Scientist: The target is a pilus assembly protein from Burkholderiales.

Target sequence: MNWRMPKSLAALALCASMWAQCVHASVVITGTRVIFPGENREVTVRLLNDGTTPALVQAWIDTGNEKQSPEQIAVPFALTPSMFRLDPGKGQSLRMLYTGEPLPADRESLFWLNVLEVPPKAEGNDDANRIQLAFRTRIKVMYRPAGLPGSAATAADHLRWQIVPQQGGQGVALKAANAGPYVVNLGAIELDADGRKYTLQPGFVRPQDSATFPVEGLGAVPAHAAVEYSAIDDWGAIKPPKKNNIGDKPHD

Starting minibinder sequence: MKLDINGSLVDRGKPLPIIAVEFIREKGKPFLELDVRSDNPDIVYTIVVFVDSEEDLEKIFKKLQ

Predicted complex (target, then binder):
């Protein structure tokens, strides 16, 4: 029996060690995204501790650079409260206030709400070489000015798709262009390239912008391609898929 | 919530795969960030991992690669 030590055996030993700590994340956000209507001065986001232990909670909003500390982030929103204890079975409403710094009036602006849950420290029983865990949940916030043309519900129908060579490397990426004023959130993307199917990472396309999705395992531009994709609506539901043939003759 | 034998985090019976691991060395105590894919692709979970020994944390990091 020729048997190589797979990385999964080392990961199993590590996982067994972490199992002794009995990890439990308790704090949930009620909803998968926040829509902030531009006519509103505030919105409310509800948190729930549906676990069995209290938590210290910190909440903040960022611009997409999730590695910045909360003190370094300048956004046109204030959250109240931004730090609090949340006991089991209790809820907390966060008030998200627009502070009035100008945002584009002709398109949505995208931010993220972060909720960090820090469980209480274990009292005294098992403190030698202990693993300590904290849990962060991060959801999108779409600031939606009043009077935008079209609707968020149909925004994904207007994406334009191309296959492009990857910059500075080998292979190809699928490019989605969004000329509309809404963020397009994509829960599923599948490329059919010359009869082979490739599942891509989900993502989003900002208003009046484009995004690229690398196609792992596809080395060259295919002769024939079609994309099948599913948007995510304002309520977090994945919509029925749409299928588009990708043009084989870009204008450029 | 627990890690499974494939390095995925399991929450209430649902496997949540770890999709990225980063070692963060800043002023103070080093830690790992583990990005976890949720059922909803618009939600990102991150687990922050501390241990007392940087050497042990580095061993955990290498094994998660």
């Amino acid at each position: 029996m020729n048997w190589r030590m797979p990385k999964s055996l080392a990961a199993l030993a590590l996982c067994a060690s972490m199992w002794a700590q009995c990890v439990h994340a308790s704090v949930v956000i009620t909803g998968t995204r926040v829509i902030f209507p531009g006519e509103n001065r505030e919105v409310t986001v509800r948190l729930l501790n549906d676990g069995t232990t209290p938590a210290l909670v910190q909440a903040w909003i960022d611009t997409g650079n999730e590695k910045q500390s909360p003190e370094q982030i300048a956004v046109p929103f204030a959250l109240t409260p931004s730090m609090f204890r949340l006991d089991p079975g209790k809820g907390q409403s966060l008030r998200m206030l627009y502070t009035g710094e100008p945002l584009p009036a002709d398109r949505e602006s995208l931010f993220w709400l972060n909720v960090l849950e820090v469980p209480p420290k274990a009292e005294g029983n098992d403190d030698a070489n202990r693993i300590q865990l904290a849990f962060r949940t991060r959801i999108k916030v779409m600031y939606r000015p009043a009077g935008l043309p079209g609707s968020a519900a149909t925004a994904a129908d207007h994406l334009r798709w191309q296959i492009v060579p990857q910059q500075g490397g080998q292979g190809v990426a699928l490019k989605a262009a969004n000329a509309g004023p809404y963020v397009v959130n994509l829960g599923a993307i599948e490329l059919d390239a010359d009869g082979r199917k490739y599942t891509l990472q989900p993502g989003f396309v900002r208003p009046q912008d484009s995004a690229t999705f690398p196609v792992e395992g596809l080395g060259a531009v295919p002769a024939h391609a079609a994309v099948e994709y599913s948007a995510i609506d304002d309520w977090g539901a994945i919509k029925p898929p749409k299928k588009n043939n990708i043009g084989d003759k870009p204008h450029d | 919530m627990k890690l499974d034998i494939n390095g995925s985090l399991v929450d209430r019976g649902k496997p949540l795969p770890i999709i990225a691991v980063e070692f963060i060395r800043e002023k103070g105590k080093p830690f790992l960030e583990l990005d976890v894919r949720s059922d909803n692709p618009d939600i990102v979970y991150t687990i922050v991992v501390f241990v007392d020994s940087e050497e042990d944390l580095e061993k955990i990091f290498k094994k998660l690669q």

None of these binders has been made or tested, so all structures and binding effects are predictions.

What does the binder edit D42→K do?

Colleague: D42 sits in a loop, resting against target R33 and forming salt bridges with it and target K140. Predicted binding is greatly reduced, so the starting design remains the incumbent. The variant cannot be placed on the target with confidence. Lysine probably turns attraction to this positive patch into repulsion.

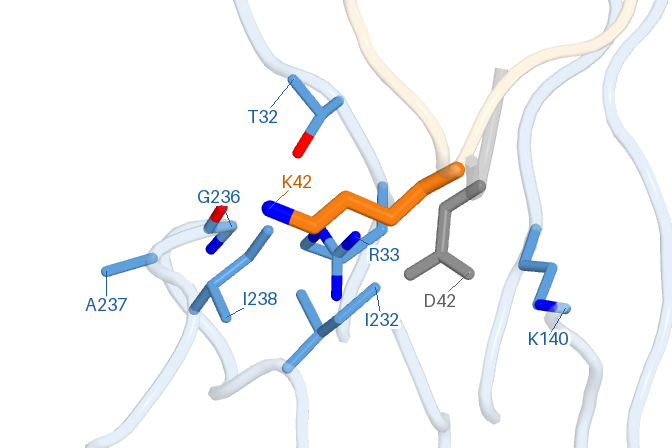
D42→K, overlaid on the earlier pose near target R33 and K140, with the old side chain gray, the new one orange and target residues blue. The close-ups each come from a single predicted structure, whose polar contacts are dashed; the text follows the consensus of the predictions, so the two can differ.

Scientist: What about V48→Y?

Colleague: V48, in the binder's third strand, touches target A134 and shares a backbone hydrogen bond with it. This design is expected to be a stronger binder and becomes the incumbent. Tyrosine keeps those contacts and reaches target L116, suggesting that its ring covers hydrophobic surface that valine cannot. The pose also shifts, bringing binder D52 against target A128.

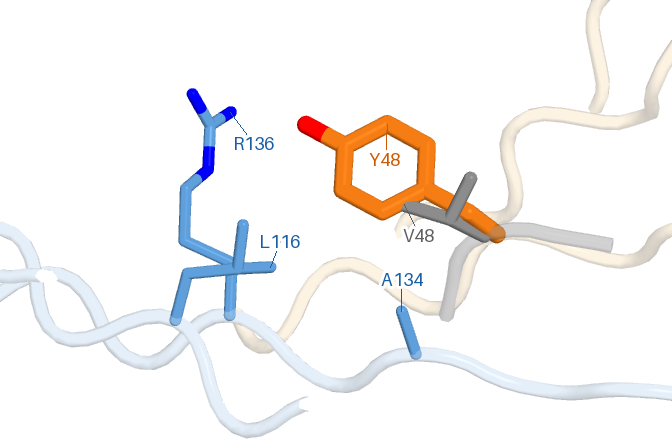
V48→Y beside target L116, A134 and R136.

Scientist: With Y48 carried forward, how does V44→E + V51→S + D56→L fare?

Colleague: In the incumbent, third-strand V44 only grazes target R136 and R138, loop residue V51 leans on target I131, and helical D56 brushes target N129. Predicted binding is improved, and all three edits join the incumbent.

E44 forms a salt bridge and a backbone hydrogen bond with target R138, though it lies near the like charge of target E66. S51 hydrogen-bonds to the backbone of target R130, while L56 settles against target I131. As the pose shifts, binder I60 also meets that isoleucine, and binder D52 leaves target A128. Both polar pairing and hydrophobic cover may help, but no edit can be credited alone.

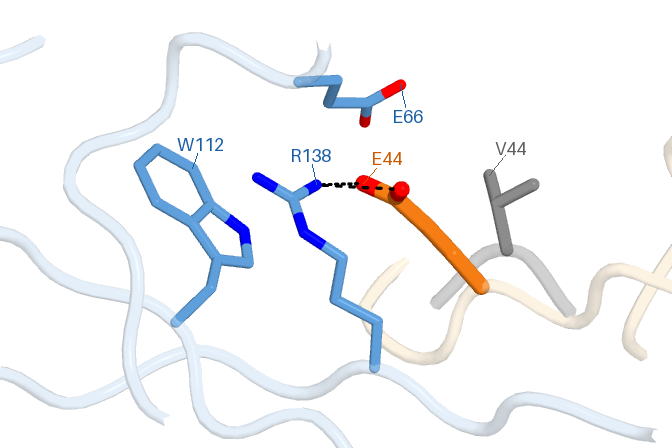
V44→E among target E66, W112 and R138.

Scientist: What happens with D11→I + P15→I + I47→A?

Colleague: In the binder's loops, D11 skims target A25 and P15 has no lasting contact. I47, in the third strand, lies against target F135. Predicted binding is essentially unchanged, so the incumbent stays. A47 hardly reaches the target, but I11 now meets target F135, and binder M1 engages target V23, L133 and A134. Packing is lost between binder F50 and target Q132, and between binder I60 and target I131. The gains may offset the losses.

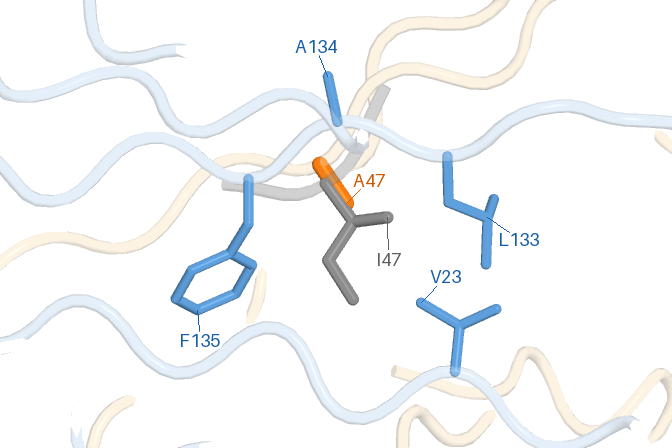
I47→A near target V23, L133, A134 and F135.

Scientist: And P41→R + I47→L + Y48→T?

Colleague: Loop residue P41 nestles among target G187, P202 and I232. Along the strand, I47 touches target F135, and Y48 covers target L116 and A134. This design is expected to be a much weaker binder than the incumbent and is dropped.

Of proline's partners, R41 retains only target P202. T48 keeps the backbone hydrogen bond but loses the ring's packing. L47 still touches target F135, now joined by binder M1. Lost packing at binder positions 41 and 48 is a likely cause, though their shares cannot be separated.

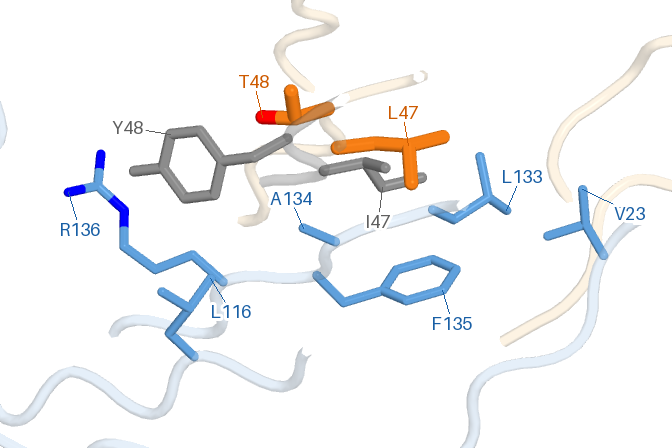
Y48→T + I47→L with target L116, A134, F135 and their neighbours.

Scientist: What does I5→L do?

Colleague: I5 lies in a binder loop with no consistent partner on the target. Expected affinity is about the same, and the incumbent stands. Leucine reaches target W19, but that contact apparently adds little.

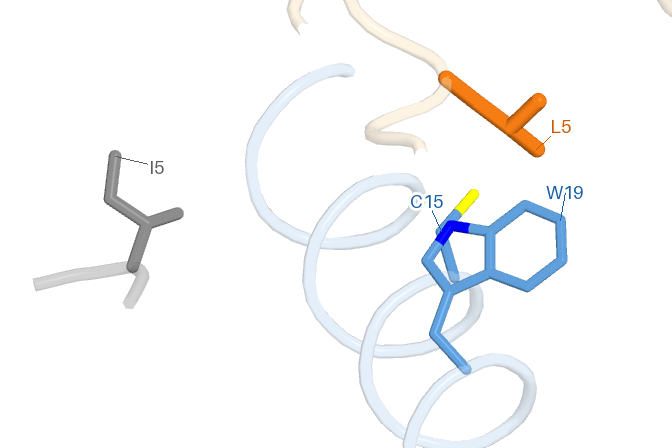
I5→L near target C15 and W19, with the old binder overlaid on the new pose.

Scientist: And an aromatic there, I5→F?

Colleague: This replaces the same unengaged isoleucine, and predicted binding stays level with the incumbent's. Phenylalanine rests against target V23, while binder I60 picks up target W19. These extra hydrophobic contacts bring no evident benefit, and the edit is not kept.

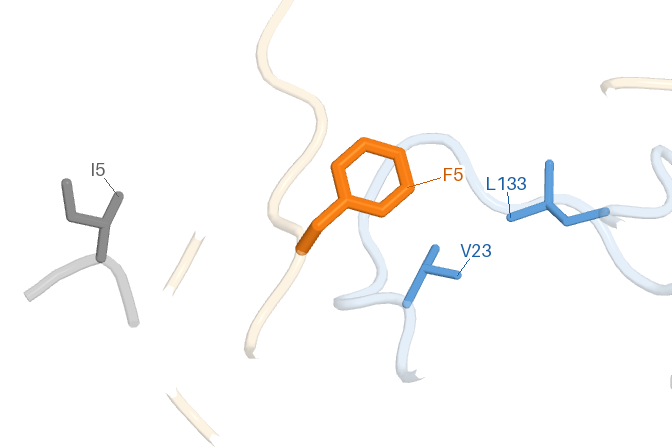
I5→F near target V23 and L133, with the old binder overlaid on the new pose.

Scientist: How about V10→Q + I43→R + T46→W?

Colleague: In the loops, V10 has no regular contact, while I43 touches target T32 and I139. Third-strand T46 lies against target R136, with both backbone and side-chain hydrogen bonding. The edits are expected to leave affinity much as it is, so the incumbent holds.

Q10 remains unengaged. R43 hydrogen-bonds to the backbone of target G31 and lies along target T137 and I139. W46 keeps the backbone pairing and rests on target E66 and R136. Elsewhere, binder E33 forms a salt bridge with target K67, binder N40 bonds to the backbone of target G236, and binder D42 presses against target K140. The added contacts alone do not explain the flat outcome.

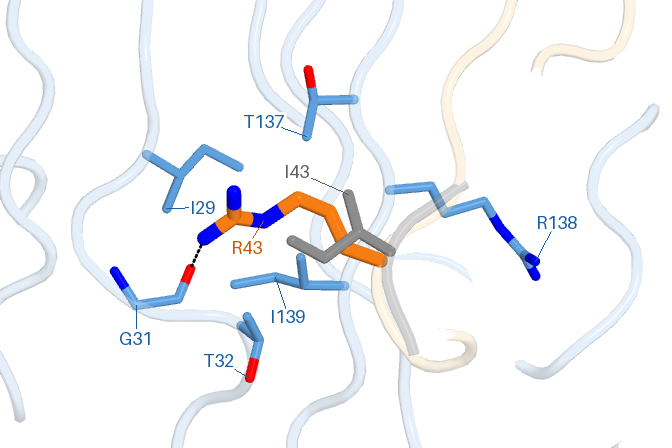
I43→R among target G31, T32, T137 and I139.

Scientist: What about a smaller side chain there, I43→V?

Colleague: The incumbent's isoleucine sits against target T32 and I139. Predicted binding is effectively unchanged, and I43 stays. Valine reaches the same partners, so isoleucine's extra carbon seems dispensable.

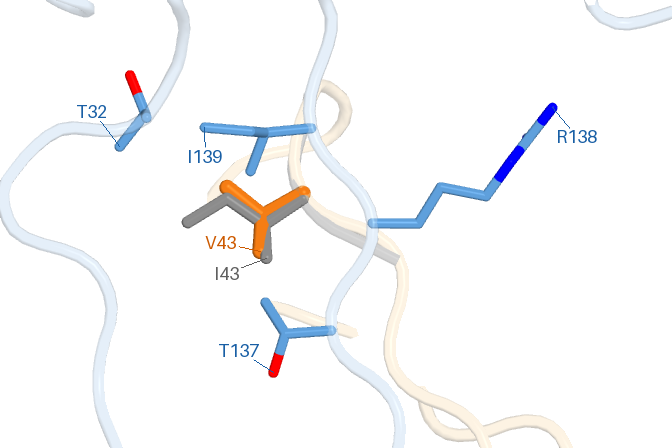
I43→V beside target T32, T137, R138 and I139.

Scientist: What does T46→W do by itself?

Colleague: Threonine both touches and hydrogen-bonds to target R136. The design is expected to bind about as well as the incumbent, which remains. Tryptophan preserves the backbone bond and spreads over target E66 and R136, while binder E22 and E33 form salt bridges with target K67. Those gains may just repay the loss of threonine's side-chain hydrogen bond.

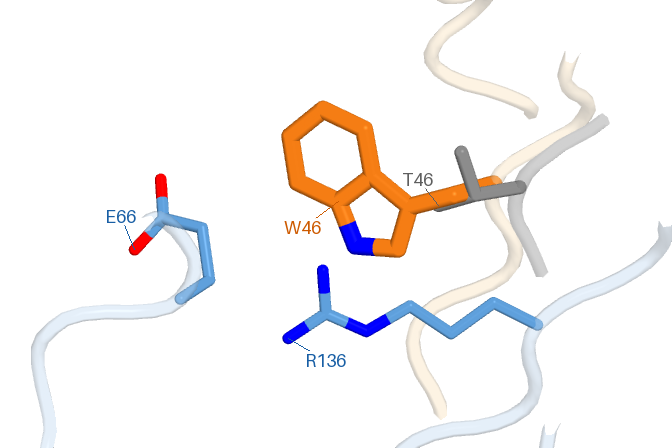
T46→W beside target E66 and R136.

Scientist: What if the binder takes on a charge with I5→E?

Colleague: I5 has no stable contact to give up. Predicted binding is about equal to the incumbent's, and the edit is left out. Glutamate finds no steady partner either, which probably explains why its charge is tolerated.

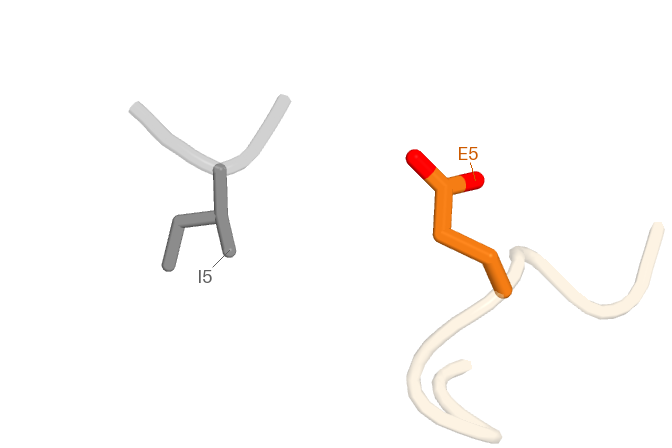
I5→E, with the old binder overlaid on the new pose and no target residue close enough to draw.

Scientist: How does V10→S + N40→Y + F50→V compare?

Colleague: V10 has no settled contact, and loop residue N40 touches target T32. F50, at the end of the third strand, lies against target Q132 and pairs with its backbone. Expected affinity is similar, so the incumbent is retained. S10 stays free, Y40 still touches target T32, and V50 keeps the backbone bond without the packing. Backbone pairing may matter more than the ring here, although the accompanying edits could mask a cost.

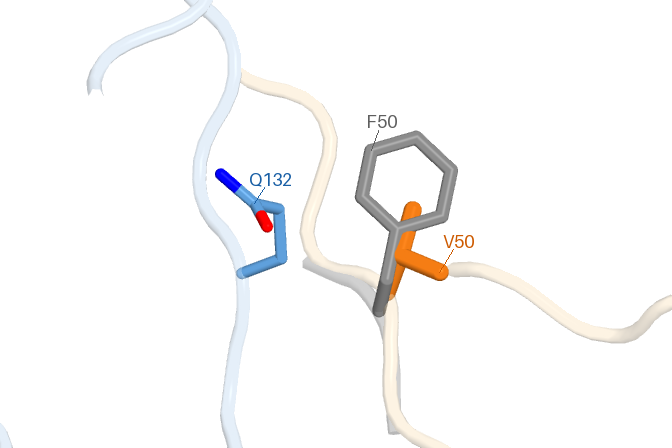
F50→V beside target Q132, with the old binder overlaid on the new pose.

Scientist: And I5→V?

Colleague: This shortens the loop isoleucine, which has no firm hold on the target. Predicted binding is again unchanged, as is the incumbent. Valine just brushes target M18. Together with leucine, phenylalanine and glutamate, it suggests that binder position 5 contributes little.

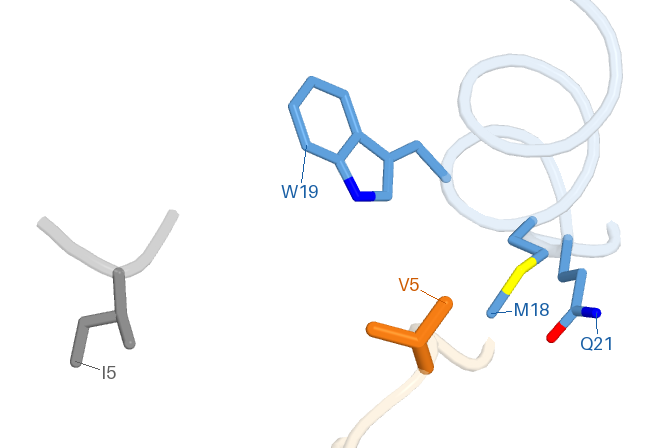
I5→V near target M18, W19 and Q21, with the old binder overlaid on the new pose.

Scientist: What comes of D52→V?

Colleague: D52, in the loop after the third strand, makes only glancing contact with target R130. The design is expected to be neither a stronger nor a weaker binder, so the incumbent stays. V52 meets target A128, and binder V49 gains contact with target I131 as binder I60 loses it. This looks like an even exchange of hydrophobic contact.

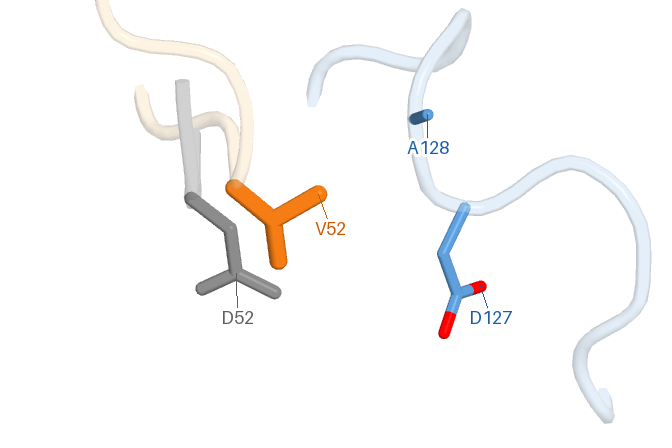
D52→V beside target D127 and A128.

Scientist: What about I5→L + A20→E + I47→A?

Colleague: Neither I5 nor first-strand A20 steadily touches the target, whereas I47 rests on target F135. Predicted binding is comparable to the incumbent's, and the edits are not carried forward.

L5 and E20 find no lasting partners, and A47 only grazes target A134 and F135. In a shifted pose, binder M1 and L9 cover that phenylalanine, possibly compensating for the smaller side chain. Binder V49 replaces binder I60 against target I131, and binder D42 loses its contact with target N185.

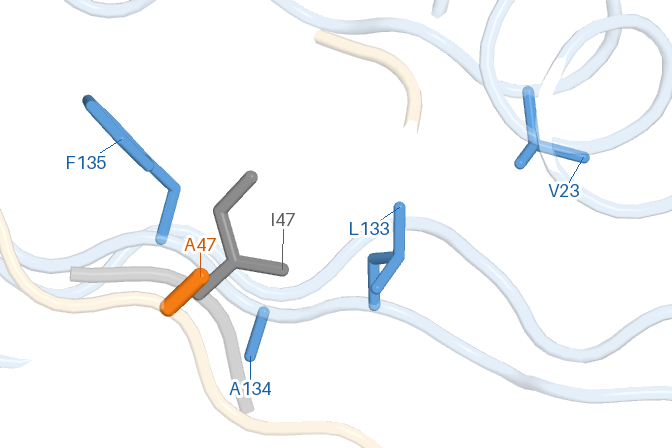
I47→A with target V23, L133, A134 and F135.

Scientist: And R12→K?

Colleague: R12, in a binder loop, lightly touches target V28 and D50. Predicted binding is practically unchanged, and the incumbent keeps its arginine. Lysine makes no persistent contact, suggesting that those light touches matter little.

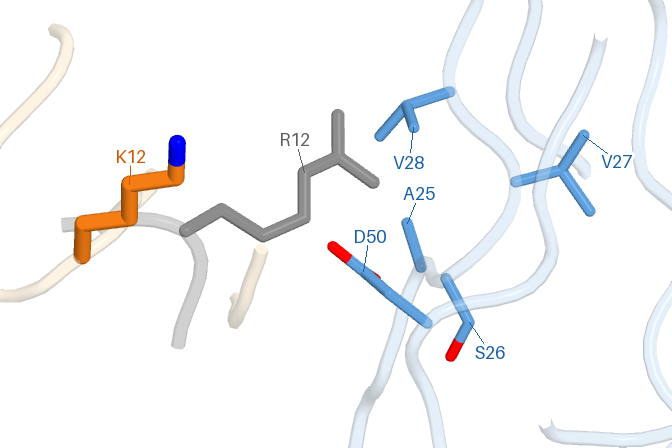
R12→K near target A25, V28 and D50.

Scientist: Which design ranks best overall?

Colleague: The incumbent carrying V44→E + V48→Y + V51→S + D56→L. It is expected to be a much stronger binder than the starting design, and its interface is predicted with confidence.

Its sequence is: MKLDINGSLVDRGKPLPIIAVEFIREKGKPFLELDVRSDNPDIEYTIYVFSDSEELLEKIFKKLQ

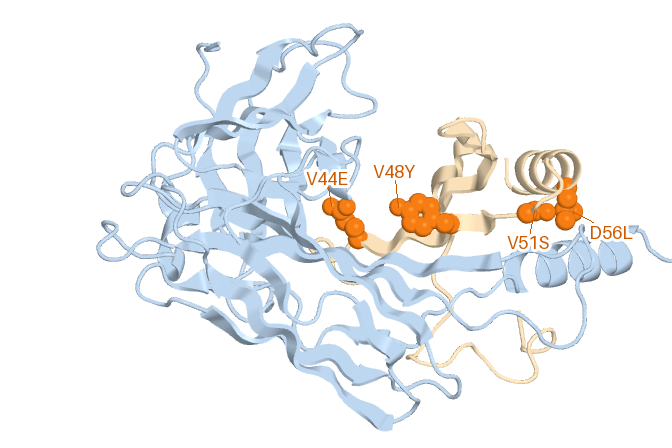
The whole final complex, with the target pale blue, the binder pale orange and side chains that differ from the start as orange spheres.

Scientist: So what does this target want from a binder?

Colleague: The predictions favor a strand, binder positions 44 to 50, whose backbone pairs with the target's from R138 to Q132. Along it, binder Y45, I47 and V49 offer aromatic or aliphatic side chains to target T137, F135 and L133, respectively. Tyrosine at binder position 48, reaching target L116, is the only edit expected to enhance affinity in a design of its own.

Before the strand, they favor a compact proline at binder position 41 and an acid at 42, facing target R33 and K140. Isoleucine or valine suits binder position 43. As a group, they also favor glutamate at 44 for target R138, serine at 51 for the backbone of target R130, and leucine at 56, which joins binder I60 over target I131.

Binder position 5 accepts varied chemistry, and 46 takes threonine or tryptophan. Alanine at 47 is tolerated in designs where other binder residues cover target F135, so keeping that ring covered seems prudent. The predictions argue against a positive charge at binder position 42, and against giving up the packing at 41 and 48 together.